Student: Which surface of the target does this nanobody cover? The target is phosphocarrier protein HPr from Rhodospirillales: MTIKKELEIINQRGLHARAASKLVDVVKKYKSRVTVSKSGQKVTGNSILGLMMLAAGFGDKVIFEVTGEDEQESFEAIKILINNRFDEE

The starting nanobody is: QVQLVESGGGSVQAGGSLRLSCAASGYTSSIDAMGWFRQAPGKEREGVAALLWSGGATYYADSVKGRFTVSLDNAKNTVYLQMNSLKPEDTALYYCAAAAVIERSPRGYKYKLYWGQGTQVTVSA

Folding the sequences together gives this model.
Amino acid sequence: MTIKKELEIINQRGLHARAASKLVDVVKKYKSRVTVSKSGQKVTGNSILGLMMLAAGFGDKVIFEVTGEDEQESFEAIKILINNRFDEE
Amino acid sequence: QVQLVESGGGSVQAGGSLRLSCAASGYTSSIDAMGWFRQAPGKEREGVAALLWSGGATYYADSVKGRFTVSLDNAKNTVYLQMNSLKPEDTALYYCAAAAVIERSPRGYKYKLYWGQGTQVTVSA
Repeated sequence: MTIKKELEIINQRGLHARAASKLVDVVKKYKSRVTVSKSGQKVTGNSILGLMMLAAGFGDKVIFEVTGEDEQESFEAIKILINNRFDEE
Repeated sequence: QVQLVESGGGSVQAGGSLRLSCAASGYTSSIDAMGWFRQAPGKEREGVAALLWSGGATYYADSVKGRFTVSLDNAKNTVYLQMNSLKPEDTALYYCAAAAVIERSPRGYKYKLYWGQGTQVTVSA
């Protein structure tokens, strides 16, 4: 089916270029397709350009849709990255 | 507030070139990044190219790499999209977007996304 869950951005700079790059790296490790949404804007999770243009900042809530054979593993990896503040402040 | 006005769209034959412009006005010092999106009839809006306001790093969709170039004229607060080797598949309504910082605090940054009205690009075979 599809996992559809909301996660909160908690790193200081939000989903800027470096954070978006790390998210794309995680997404590309799995076969599942990832779509990321904020405020009616929907982008593919493997696009740094799309992720940056969501303009997601600290405290913003973002919806992840993950579909595929490894959707649980993919979503868990995304959740860990975000909850660890993209390994930054 | 930031206002964005696109121009430069039009009709061109395949293989041709067009240059889009996006003039930003208002609180332009708040802009963190600007980019171009496009939407073809019956399709979802997709990112085309983006540029970081500070430092000038650029990003492109795979479908346009090598053909499109995004650039910034700081003095005019204007971002350009040079589109070369145009294909019928590039036909779309092209939108300029800007991500602006609207809040800075010790805890984190907040952003707002601004959109232009769009400019039509039509590429005929």

Tutor: It covers a helical patch, including target A17, I48, M52 and M53, and neighbouring loops carrying Q12, R13 and A55 to F58. Numbering is sequential along each chain, not an antibody scheme. All structures and binding outcomes here are computed, not measured. Each trial mutates the nanobody's running best, which is replaced only by a predicted improvement.

Student: Suppose I say R107H/G108M, in CDR3, would impair recognition of the target. True?

Tutor: True, predicted recognition is impaired. M108 takes over the packing against target F58, while H107 hydrogen-bonds to target Q12. Binder P106 loses its backbone hydrogen bond to Q12, and K110 its salt bridge to target D60, so the added bulk may unsettle the loop.

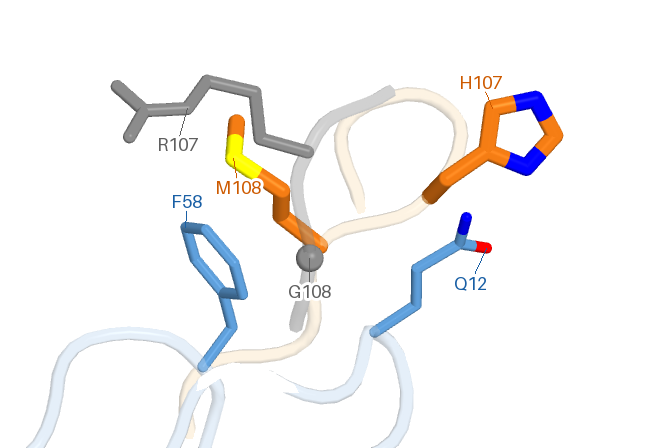
R107H/G108M near target Q12 and F58, with the old binder overlaid on the new pose, old side chains gray, new ones orange and target residues blue. Dashes in these pictures mark polar contacts in a single prediction; the description keeps to bonds found in a majority of the models.

Student: How would you describe the impact of A99V/P106R, also in CDR3?

Tutor: Positive, in the prediction, so both carry forward. A99 had no steady contact, whereas valine reaches target M53 and A55, plausibly filling a hydrophobic gap. R106 keeps the backbone bond to target Q12. Neither mutation is tested alone.

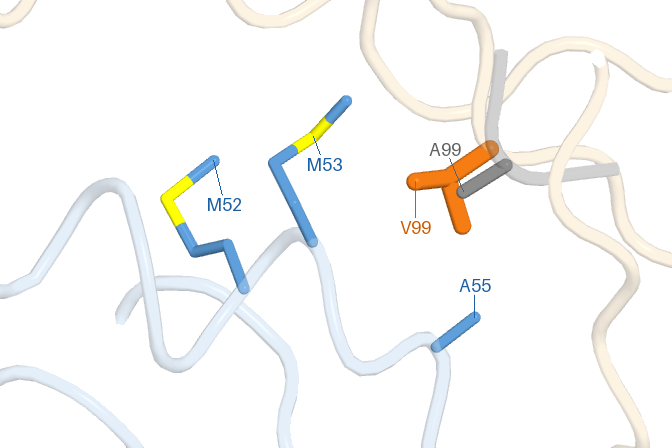
A99V beside target M52, M53 and A55.

Student: Is binding impaired by L52D/Y59T/Y111Q?

Tutor: Yes, it is predicted to be. In CDR2, D52 loses target A17, and T59 trades target A17 and I48 for L49. In CDR3, Q111 loses tyrosine's hydrogen bond to the target R13 backbone and some packing. Smaller polar residues probably cover this surface poorly.

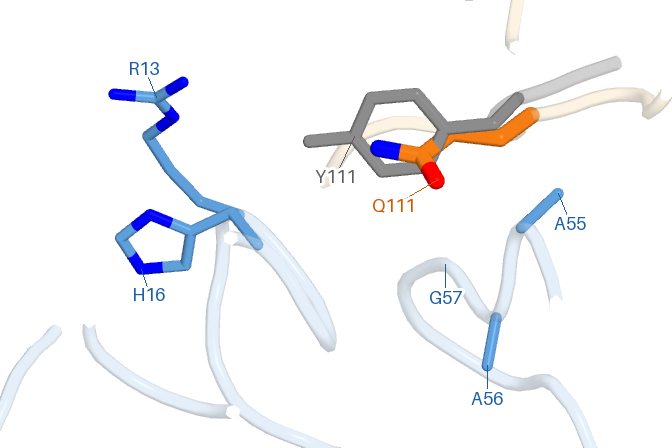
Y111Q with target R13, H16 and A55 to G57.

Student: Is the L52I/Y59Q/Y111E variant worse at binding than the running best?

Tutor: Yes, far worse in the prediction. No reliable pose emerges, so there are no new contacts to interpret. Removing both aromatic rings again is a possible cause.

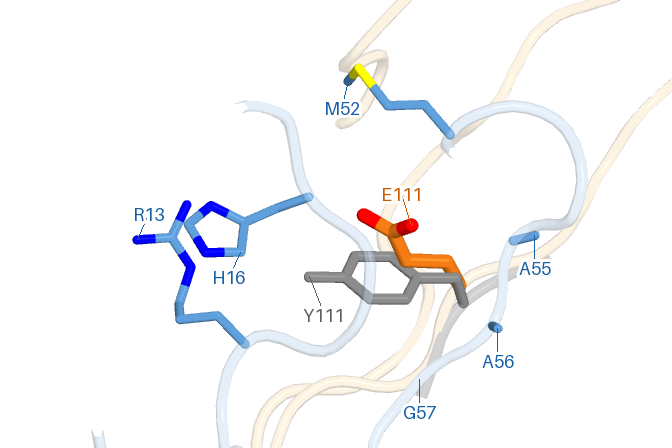
Y111E with target R13, H16, M52 and A55 to G57.

Student: A57K/V99R would impair recognition. True?

Tutor: Not true; predicted recognition improves, and both are kept. Arginine's long stem preserves the packing on target M53 and A55, while the residue adds a hydrogen bond to the target M52 backbone. Binder L52 also gains contact with M52. Position 57, in CDR2, has no steady contact before or after, leaving its contribution unclear.

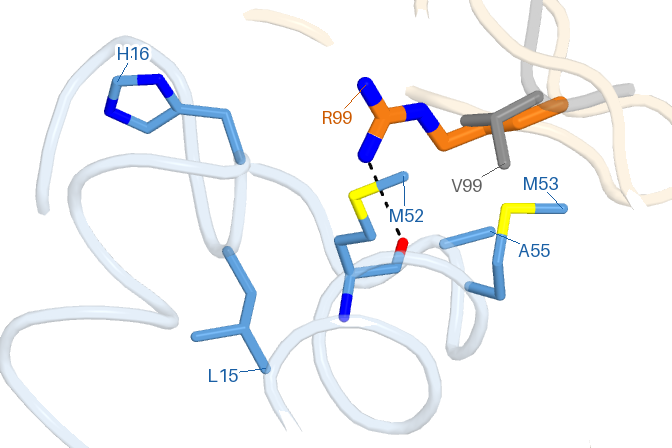
V99R among target L15, H16, M52, M53 and A55.

Student: What is the impact of R107S/Y109P/K110Y, in CDR3?

Tutor: Strongly negative, the modelling suggests. Y109 formed backbone-to-backbone hydrogen bonds with target Q12 and F58, and proline, lacking an amide hydrogen, retains neither. S107 only grazes F58, Y110 loses lysine's bond to the F58 backbone, and the nanobody shifts, bringing its framework against target Q41 and K42.

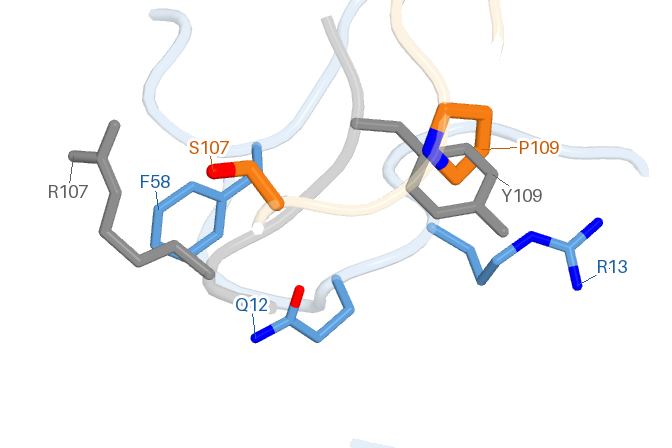
Y109P and R107S near target Q12, R13 and F58.

Student: Does Y59L/R106S impair binding?

Tutor: Yes, predicted binding falls. Y59 spanned target I48, L49 and M52, but leucine reaches only L49, suggesting that hydrophobicity without breadth is insufficient. S106 keeps the backbone bond to target Q12, though binder Y109 stops packing there.

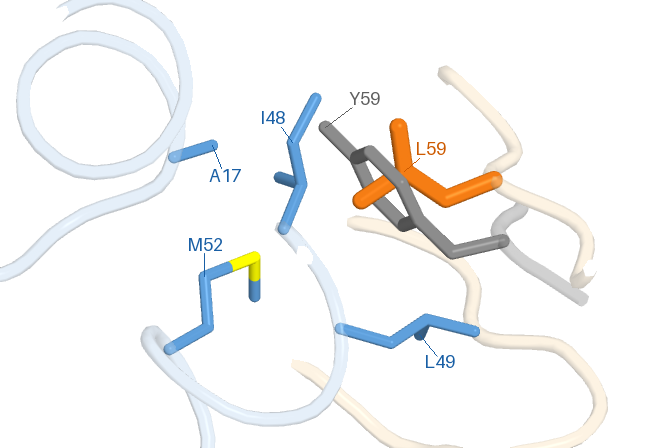
Y59L facing target A17, I48, L49 and M52.

Student: Is R107Q/G108E/Y109R worse than the running best?

Tutor: Yes, predicted to be much worse. R109 keeps its backbone bonds but places positive charge near target R13, where repulsion is plausible. E108 replaces residue 107 against target F58, Q107 moves to target Q12, and binder R106 loses its bond there.

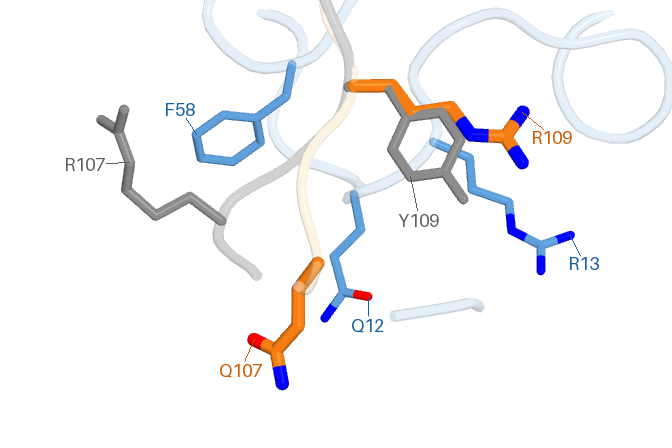
Y109R and R107Q near target Q12, R13 and F58.

Student: Y109P/L113R would impair recognition. True?

Tutor: True, and severely, by prediction. P109 again loses the backbone bonds to target Q12 and F58. In CDR3, L113 lay against target M53 and A55; arginine reaches target Q41 and hydrogen-bonds to the M53 and L54 backbone. Those gains apparently cannot offset the proline.

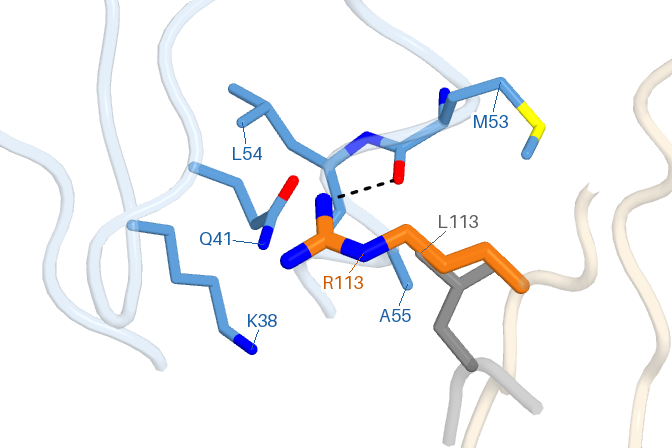
L113R with target K38, Q41 and M53 to A55.

Student: How would you describe the effect of R107S/K110Y?

Tutor: Negative, as computed. Both new residues touch target F58, but lysine's hydrogen bond to its backbone disappears. The predicted loss is smaller than when Y109P accompanied this same pair, which implicates the proline in the extra damage.

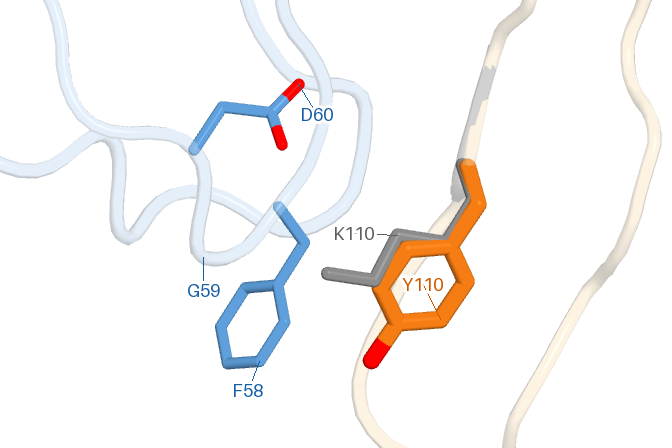
K110Y beside target F58, G59 and D60.

Student: Is binding impaired by M34W/Y59F?

Tutor: Yes, the prediction is weaker binding. F59 preserves tyrosine's packing on target I48, L49 and M52, and CDR1 position 34 still only brushes target M53. Binder R99 loses its packing on M53, but the contacts cannot distinguish tryptophan's bulk from the missing hydroxyl as the cause.

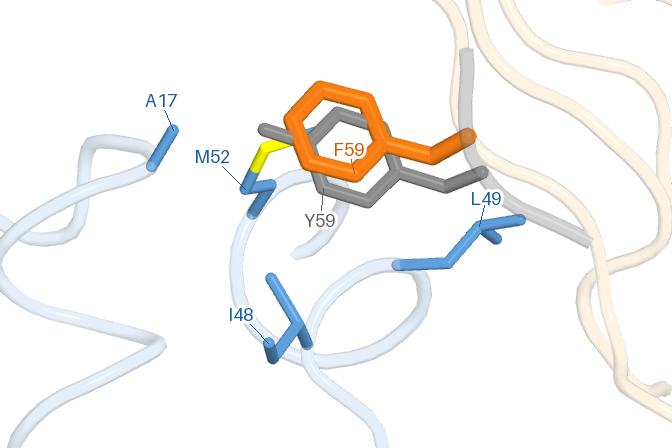
Y59F facing target A17, I48, L49 and M52.

Student: Does A33V/R99V/L113K bind worse than the running best?

Tutor: No, it is predicted to bind better, and all three carry forward. In CDR1, valine packs against target M53, which alanine only skimmed. V99 gives up arginine's hydrogen bond but still covers target M53 and A55. K113 swaps leucine's packing for hydrogen bonds to target Q41 and the M53 backbone. The combination may suit a hydrophobic centre with a polar rim.

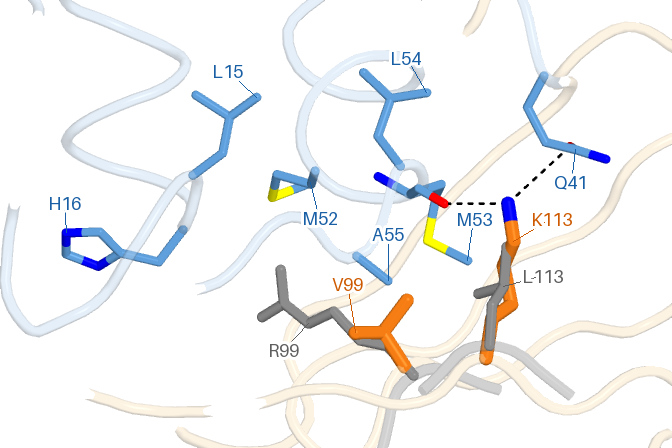
R99V and L113K with target L15, H16, Q41 and M52 to A55.

Student: Y59R/A98K/R107I would impair recognition. True?

Tutor: True, predicted recognition drops sharply. R59 loses target M52 and brings charge to the hydrophobic I48 and L49. K98, in CDR3, remains marginal to the interface, and I107 still meets target F58. Binder V33 slips from target M53 to M52, and L52 leaves target A17. Poorly accommodated charges could be responsible.

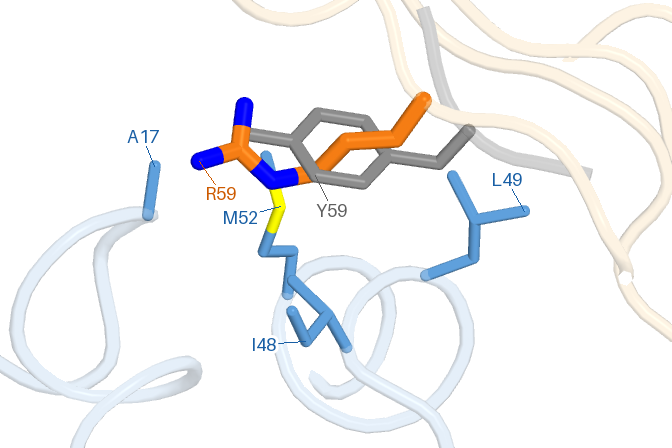
Y59R facing target A17, I48, L49 and M52.

Student: What impact does G35A/L52A have?

Tutor: Negligible, according to the prediction, so the running best stays. A52 gives up target A17 and M52, while position 35, in CDR1, remains at the fringe of target M53. Gains elsewhere, including binder K110's salt bridge to target D60, may compensate.

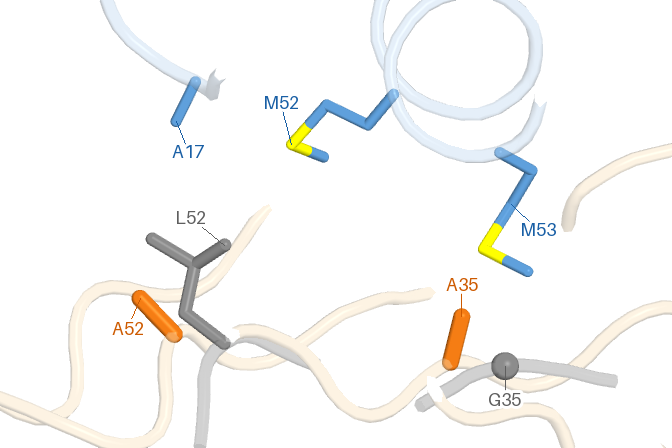
L52A and G35A near target A17, M52 and M53.

Student: Is binding impaired by L52T/A98L?

Tutor: No, predicted binding is preserved, though not improved. T52 only grazes target A17, and L98, like alanine, hardly reaches target M53. Other contacts rearrange, with binder F37 gaining target L49 and A50 losing it. Again, leucine's packing at 52 seems dispensable.

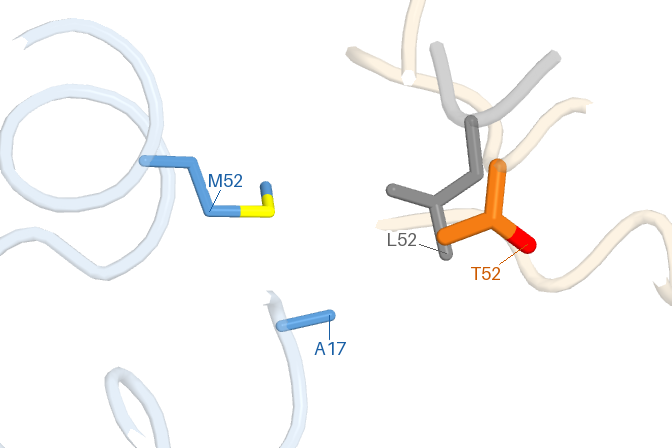
L52T beside target A17 and M52.

Student: Is the Y59M/Y109R variant worse than the running best?

Tutor: Yes, far worse by prediction. M59 retains target M52 but loses I48 and L49. R109 keeps its backbone bonds, yet stops packing on target Q12 and again approaches the positive target R13. Both changes could contribute.

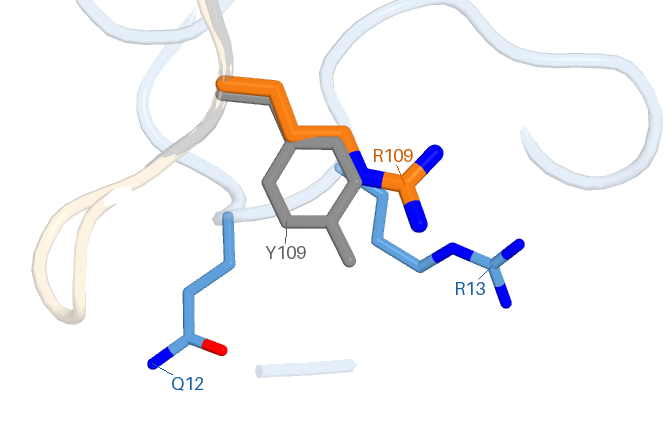
Y109R beside target Q12 and R13.

Student: Which design is best overall?

Tutor: The one carrying A33V/A57K/A99V/P106R/L113K, predicted to bind far better than the start, with a confidently modelled interface: QVQLVESGGGSVQAGGSLRLSCAASGYTSSIDVMGWFRQAPGKEREGVAALLWSGGKTYYADSVKGRFTVSLDNAKNTVYLQMNSLKPEDTALYYCAAVAVIERSRRGYKYKKYWGQGTQVTVSA

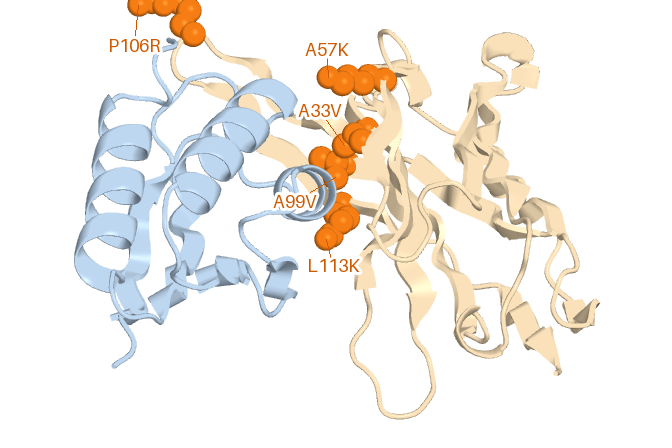
The final complex, with the target pale blue, the binder pale orange and side chains that differ from the start as orange spheres.

Student: What does this target want from a binder?

Tutor: The predictions favor hydrophobic cover for its helical patch: binder V33, F37 and V99 around target M53, and the broad ring of Y59 across target I48, L49 and M52. Arginine also serves at 99, and 52 tolerates alanine or threonine. At the rim, they favor K113 hydrogen-bonding to target Q41 and the M53 backbone.

Along the target's loops, they favor binder Y109 pairing backbones with Q12 and F58, R107 and K110 engaging F58, and Y111 bonding to the R13 backbone while covering A55 to G57.

They disfavor proline or arginine at 109, bulk at 108, and replacing Y59, R107, K110 or Y111. Since mutations always come in groups, these preferences are inferences from recurring patterns.